Biochemist: The target is a dUTP diphosphatase from Eubacteriales, possibly a single domain of it. Where is the site?

Structural biologist: On a largely hydrophobic helical stretch and the strands beside it. Every structure and binding effect here is computed, not measured.

Biochemist: The target reads: MAGEQRIRDVYIQYDKNGETPKYETPLAAGADLFAAEDMVIRPFEKVAIPLGLKFAISDNMELQIRARSGLSLRTNLKISNSIGTIDADSVSDISVILENNYNIANLPYEIANDISILDDLKNNYTEVRLSDYLEAKGHDVSSYEDEGKKAYKKLLKTYIYLDKNGNPYGTIYIKKGNRIAQMVLAKYYKANFIKTDDVSKLKSVNRGGGFGHTGF

The starting binder, a nanobody, reads: DVQLVESGGGLVNPGGSLRLSCAASGRTNNTIFIGWFRQAPGKEREFVVAIITIAGRSDAVSLEGRFTISRDNAKNTVYLQINSLRPEDTAVYYCASLVNWRDSSGKRSKFDLYWGQGTLVTVSS

Predicted structure:
């Protein structure tokens, strides 16, 4: 019964390196999305990674861009806009907005769980003064010091750890073709908002609780 | 170069306490990590406790509260205090240090990792 199936037509326009989203199993709710380009995501950076795709979907549908659990477990990557919503009338190129939440303060705890990090630091990283790193990236660090803020002056004299590509410890490298998110095609409804003075009067059971209690 | 020499291992009863020493010689001013790991027979090496300096801030990190670390800068020595010893604490305890060397300009650096030879702690029943 095709009309009762969970399958709907989605038209795809391919751009450079676009790959068709892939459902891994017959009952998978999400299809894997693939990076169309190599990308470097440094600690606290947000980047938009193109999929090389445009979609045309039915007027009563949306595309949701969701995180992949495996990637979320293995890395500090998060999708910046939570569940990304792609409206039915969107015809723009689609990108996944990823942020790298690596905090160097975690490094001691990482070493506690993985001794090989000491060898990795020894073999693959150098320590560079922050001011030198910023200058190499085109920043005028003299203006930062001239602002007179003691904290900025002290911070500029600290050191960071750079890998062999000149990127800070905790940088994540995405390769073209990597699975970076998943999409869910969903039907949506628009709310008609009706004011009430007391929502509990509209419910048959009022549990009076905090998070995790039943309600609408 | 840095040399690390552990001492203080031995046979102790369950519930007892033991203090291990790690004397460091050579250049230690640029130490990023100084701490302790252990390896029980048939097991992989496991983190115990360390003082770790990141971005100018030093923090002590331990496997659990029974393990504490202290440092005597005058003697270039760090100590591992083990309280409430248990039979599962039986292991060879290794001191380790990650040191960063910089040239005179301060712009070029190289990390070196050093290990001690280990000291045996045995907790008997």
């Amino acid at each position: 019964m095709a009309g009762e199936q969970r399958i709907r037509d989605v038209y795809i326009q391919y751009d450079k390196n676009g790959e068709t989203p892939k459902y891994e199993t017959p009952l998978a709710a999400g299809a894997d999305l693939f990076a169309a380009e190599d990308m470097v995501i440094r600690p606290f950076e947000k980047v938009a990674i193109p999929l090389g795709l445009k979609f045309a979907i039915s007027d009563n549908m949306e595309l949701q861009i969701r995180a992949r659990s495996g990637l979320s477990l293995r890395t500090n990557l998060k999708i910046s806009n939570s569940i990304g919503t792609i409206d039915a009338d969107s015809v723009s190129d689609i990108s996944v907005i990823l942020e790298n939440n690596y905090n160097i303060a975690n490094l001691p705890y990482e070493i506690a769980n993985d001794i090989s990090i000491l060898d990795d630091l020894k073999n693959n990283y150098t320590e560079v003064r922050l001011s030198d790193y910023l200058e190499a990236k085109g920043h005028d660090v003299s203006s930062y010091e001239d602002e007179g803020k003691k904290a900025y002056k002290k911070l500029l004299k600290t050191y960071i750890y750079l890998d062999k590509n000149g990127n800070p410890y905790g940088t994540i490298y995405i390769k073209k073709g990597n699975r970076i998110a998943q999409m869910v095609l969903a039907k949506y409804y628009k709310a008609n908002f009706i004011k009430t003075d007391d929502v509990s009067k509209l419910k048959s059971v009022n549990r009076g609780g905090g998070f995790g209690h039943t309600g609408f | 170069d840095v040399q690390l020499v552990e001492s203080g291992g031995g046979l102790v009863n369950p519930g007892g306490s033991l203090r291990l020493s790690c004397a460091a010689s050579g250049r230690t001013n640029n130490t990023i990590f100084i701490g302790w790991f252990r390896q029980a027979p048939g097991k992989e090496r496991e983190f115990v406790v360390a003082i770790i300096t990141i971005a100018g801030r030093s923090d002590a990190v331990s496997l659990e509260g029974r393990f504490t670390i202290s440092r005597d800068n005058a003697k270039n020595t760090v100590y591992l205090q083990i309280n409430s010893l248990r039979p599962e604490d039986t292991a060879v305890y290794y001191c380790a240090s990650l040191v960063n060397w910089r040239d005179s300009s301060g712009k070029r650096s190289k990390f070196d990792l050093y290990w001690g030879q280990g000291t045996l702690v045995t907790v008997s029943s």

Numbering is sequential along each chain, not by antibody convention. Swapped residues are the binder's, and their contacts are the target's.

The first trial is Ser109→Glu in CDR3, where serine touches Glu127 and hydrogen-bonds to its backbone. How would you characterise the outcome?

Structural biologist: Predicted binding is impaired, and no reliable pose emerges. The new carboxylate probably repels Glu127.

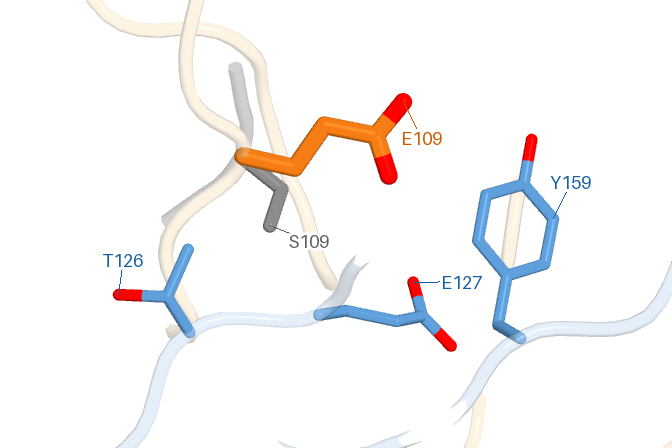
Ser109→Glu near Thr126, Glu127 and Tyr159, with the old side chain gray, the new one orange and target residues blue. Each close-up shows one of several predicted models, with close polar atoms joined by dashes; the text goes by what most predictions agree on, which may be fewer bonds.

Biochemist: Ile52 in CDR2 rests against Pro108 and Ile111. Would Ile52→Phe bind any differently?

Structural biologist: Yes, more strongly in the prediction, so it becomes the incumbent, the best design so far. Phenylalanine keeps both partners, and its ring may cover them better, although the binder's Phe33 and Leu98 each lose a contact.

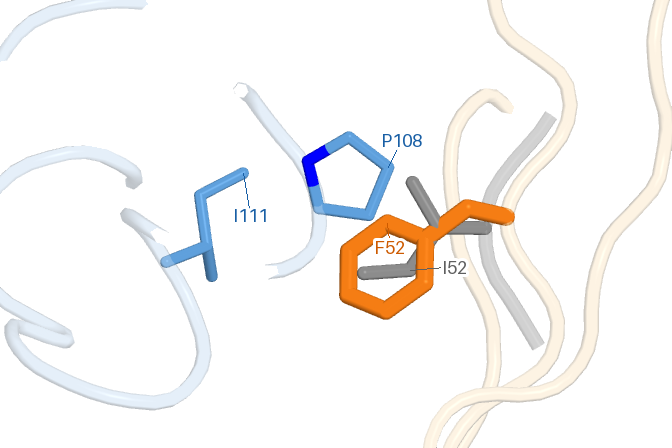
Ile52→Phe beside Pro108 and Ile111.

Biochemist: Phe111 in CDR3 touches Leu121, Tyr125, Thr126, Glu127 and Tyr161. True or false: Phe111→Leu makes a weaker binder.

Structural biologist: True, as modelled. Leucine no longer reaches Tyr125 or Thr126, so in this setting it seems to fill the space less well.

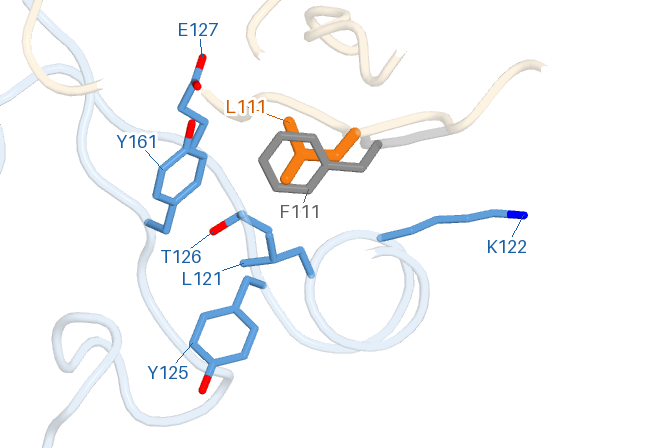
Phe111→Leu among Leu121, Tyr125, Thr126, Glu127 and Tyr161.

Biochemist: Phe33 in CDR1 contacts Leu118, and Ser109 bonds to Glu127's backbone. What does Phe33→Tyr with Ser109→Thr do to affinity?

Structural biologist: It lowers predicted affinity. Tyrosine adds Ile111, and threonine adds backbone pairing and packing with Glu127, while the binder's Asn100 stops packing there. A hydroxyl may be unwelcome among hydrophobic residues, but neither swap can be singled out.

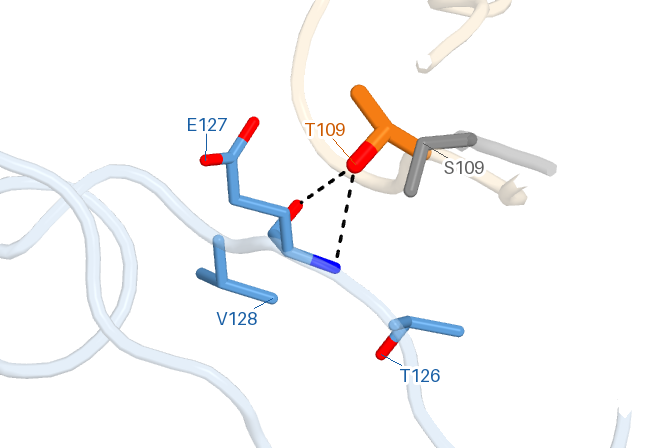
Ser109→Thr beside Thr126, Glu127 and Val128.

Biochemist: Ser58 in CDR2 has no lasting target contact. Is it true that Ser58→Leu would impair recognition?

Structural biologist: No, predicted recognition stays about level, and the incumbent stands. Leucine finds no steady partner either. The pose shifts, with the binder's Phe33 and Phe37 trading Leu118 for Ala112, so gains and losses may cancel.

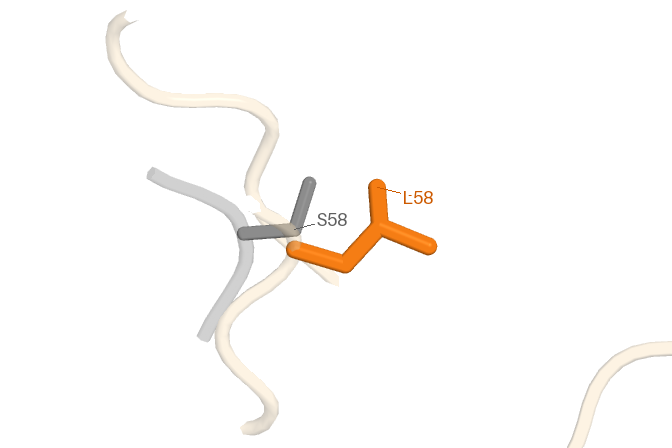
Ser58→Leu, with the old binder laid onto the new pose and no target residue close enough to draw.

Biochemist: Leu113 in CDR3 lies against Leu118. How does Leu113→Phe come out?

Structural biologist: Predicted binding is severely impaired, without a trustworthy pose. The rigid ring may be too bulky for this spot.

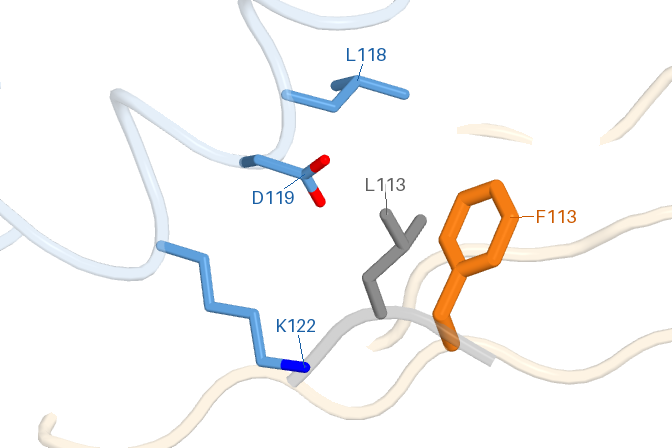
Leu113→Phe near Leu118, Asp119 and Lys122.

Biochemist: Asn100 in CDR3 touches and hydrogen-bonds to Glu127, whose backbone Ser109 holds. Would Asn100→Leu with Ser109→Tyr bind differently from the incumbent?

Structural biologist: Yes, more weakly by prediction. Tyrosine pairs backbones with Glu127 and touches Tyr159, but leucine meets Glu127 without a hydrogen bond. Depriving that carboxylate of a partner could be costly, though either swap may be responsible.

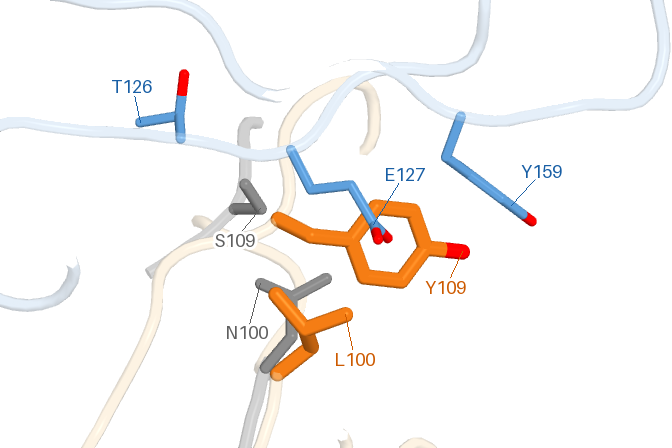
Ser109→Tyr and Asn100→Leu around Thr126, Glu127 and Tyr159.

Biochemist: True or false: Leu113→Asn, at that contact with Leu118, weakens the binder.

Structural biologist: True, the computed binding weakens. Asparagine hydrogen-bonds to Asp119 but leaves Leu118, as does the binder's Phe33, although its Leu98 gains that contact. An exposed polar bond probably cannot repay the lost hydrophobic packing.

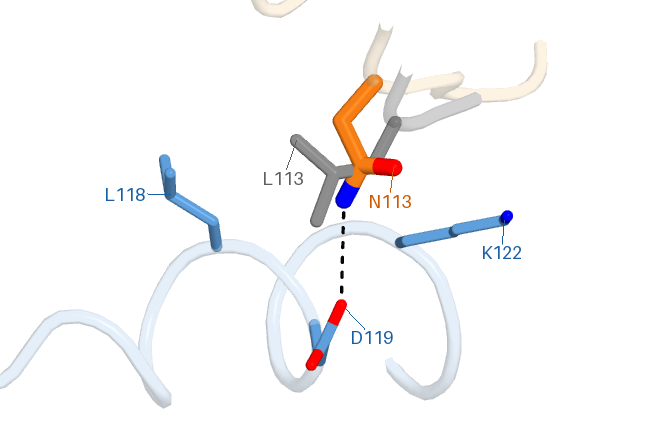
Leu113→Asn beside Leu118, Asp119 and Lys122.

Biochemist: Arg102 in CDR3 forms a salt bridge with Glu127 and leans on Tyr159. What does Arg102→Leu do to affinity alongside Leu113→Asn, again at the Leu118 contact?

Structural biologist: Expected affinity falls sharply, and no dependable pose remains. Leu113→Asn alone does less harm, so losing the arginine and its salt bridge probably adds to the damage.

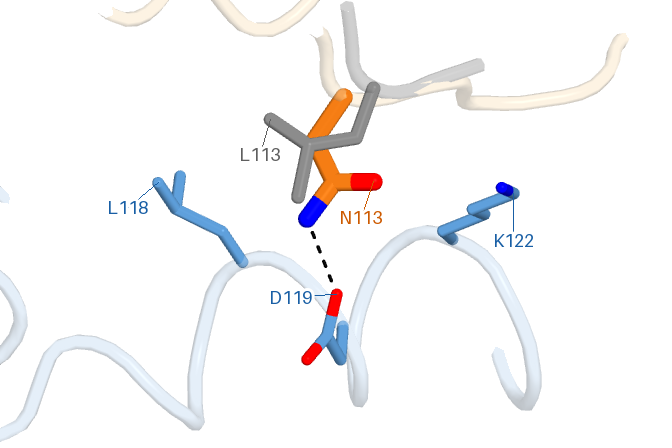
Leu113→Asn near Leu118, Asp119 and Lys122.

Biochemist: Phe52 covers Pro108 and Ile111, while Phe111 spans Leu121, Tyr125 through Glu127, and Tyr161. Phe52→Pro with Phe111→Arg would impair recognition: true?

Structural biologist: True, predicted recognition is greatly impaired, with no convincing pose. Proline could distort CDR2, and arginine brings charge into mostly hydrophobic surroundings, but their effects cannot be separated.

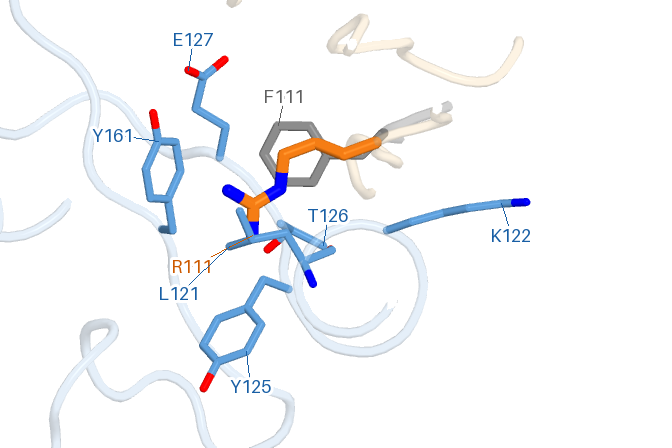
Phe111→Arg, laid onto the earlier design's pose, near Leu121, Tyr125, Glu127 and Tyr161.

Biochemist: How would you characterise Ser109→Arg, replacing the serine bonded to Glu127's backbone?

Structural biologist: Predicted binding improves, making this the incumbent, with Phe52 retained. Arginine pairs backbones with Glu127, forms a salt bridge to it, and both touches and hydrogen-bonds to Tyr159. A long hydrogen-bond donor seems to suit this acidic spot.

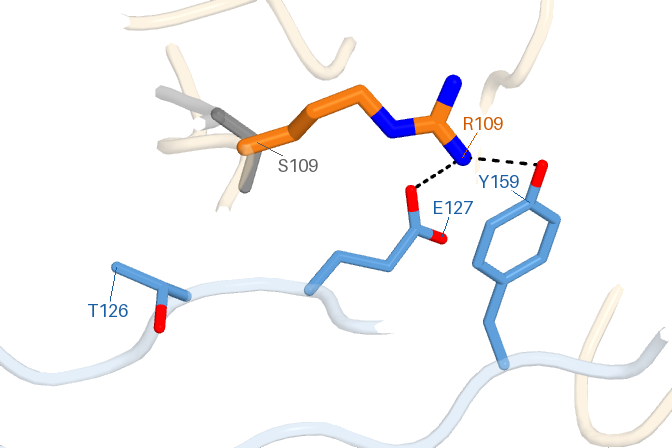
Ser109→Arg beside Thr126, Glu127 and Tyr159.

Biochemist: Asn100 now hydrogen-bonds to Glu127, and Phe111 touches Tyr125, Thr126, Glu127 and Tyr161. Would Asn100→Ser with Phe111→Leu change binding?

Structural biologist: Yes, the modelled binding is stronger, and both swaps join the incumbent. Serine keeps the Glu127 bond, and leucine contacts Leu121, Tyr125 and Tyr161. The binder's Asn29 and Asn30 gain hydrogen bonds to Glu127, while Arg109 loses its salt bridge and its hydrogen bond to Tyr159. Smaller side chains may let CDR1 approach. Phe111→Leu scored against the design earlier, so its effect apparently depends on its neighbours, and neither swap earns sole credit.

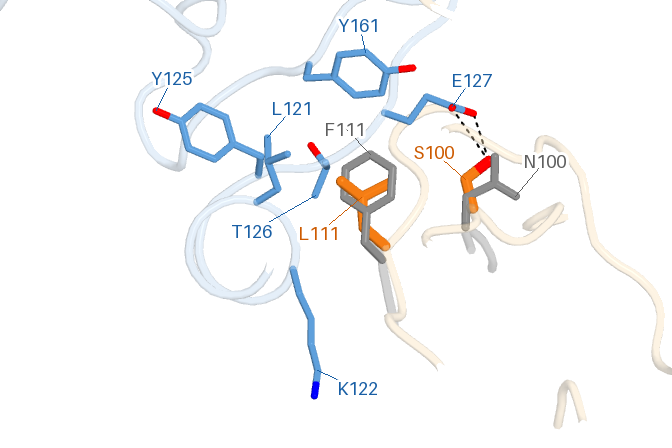
Phe111→Leu and Asn100→Ser around Leu121, Tyr125, Glu127 and Tyr161.

Biochemist: Arg108 in CDR3 hydrogen-bonds to Thr126 and touches Val128. True or false: Arg108→Asn makes a weaker binder.

Structural biologist: False; predicted binding hardly moves, and the incumbent stays. Asparagine keeps both contacts, suggesting that they do not need a positive charge.

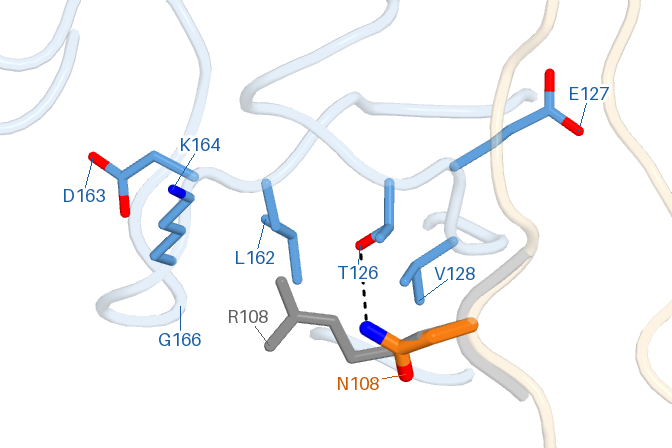
Arg108→Asn near Thr126, Glu127, Val128 and Asp163.

Biochemist: Arg109 now holds Glu127 only backbone to backbone. What does Arg109→Asn do to affinity?

Structural biologist: Nothing meaningful to predicted affinity, so arginine stays. Asparagine preserves the pairing and adds a hydrogen bond to Glu127, while the binder's Lys107 stops packing against Asp132. With the salt bridge already gone, the charge at 109 appears dispensable.

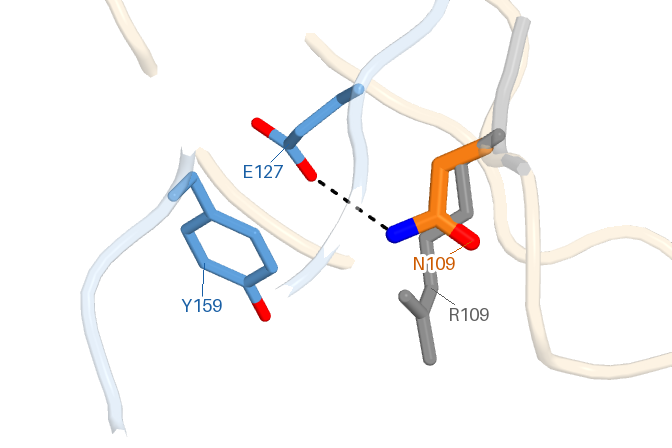
Arg109→Asn beside Glu127 and Tyr159.

Biochemist: Leu113 still sits against Leu118. Is it true that Leu113→Gln would impair recognition?

Structural biologist: Yes, predicted recognition is impaired. Glutamine hydrogen-bonds to Asp119 and touches Lys122 but gives up Leu118. As with asparagine, polar contacts seem a poor exchange for that packing.

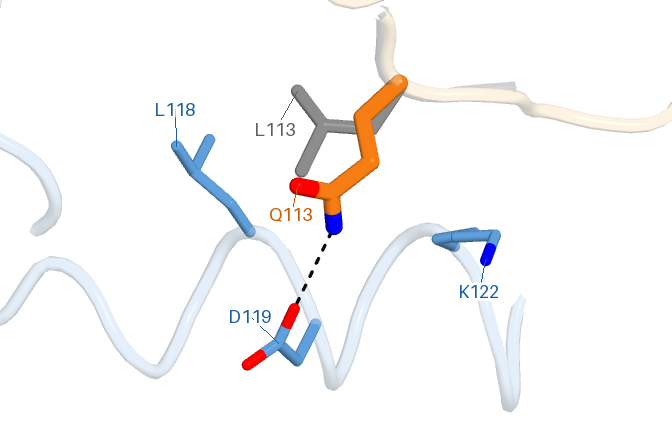
Leu113→Gln beside Leu118, Asp119 and Lys122.

Biochemist: Which design is best overall?

Structural biologist: The one carrying Ile52→Phe, Asn100→Ser, Ser109→Arg and Phe111→Leu. It is predicted to bind far better than the start, with a confidently modelled interface: DVQLVESGGGLVNPGGSLRLSCAASGRTNNTIFIGWFRQAPGKEREFVVAIFTIAGRSDAVSLEGRFTISRDNAKNTVYLQINSLRPEDTAVYYCASLVSWRDSSGKRRKLDLYWGQGTLVTVSS

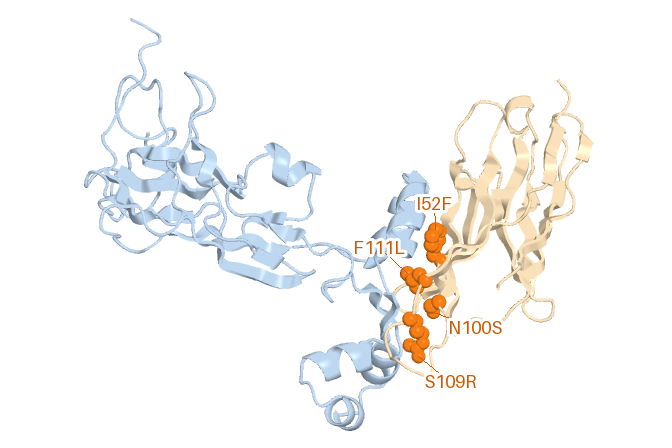
The whole final complex, target pale blue and binder pale orange, with side chains that differ from the start as orange spheres.

Biochemist: What does this target want from a binder?

Structural biologist: The predictions favor hydrophobic cover along the helical stretch: an aromatic ring at binder position 52 over the target's Pro108 and Ile111, and leucine at 113 against Leu118. The binder's Phe33, Phe37, Phe47 and Ile54 extend that surface. Position 111 suits a hydrophobic side chain against the target's Leu121, Tyr125 and Tyr161, its best size depending on its neighbours.

At the strand, they favor hydrogen-bond donors around the target's Glu127, supplied by the binder's Asn29, Asn30 and Ser100, plus backbone pairing from arginine or asparagine at 109. Binder positions 58 and 108 tolerate the swaps tried.

They argue against an acid at 109 and against an aromatic ring or an amide at 113. Less certainly, since these come only in pairs, they disfavor leucine at 100 or 102, proline at 52 and arginine at 111.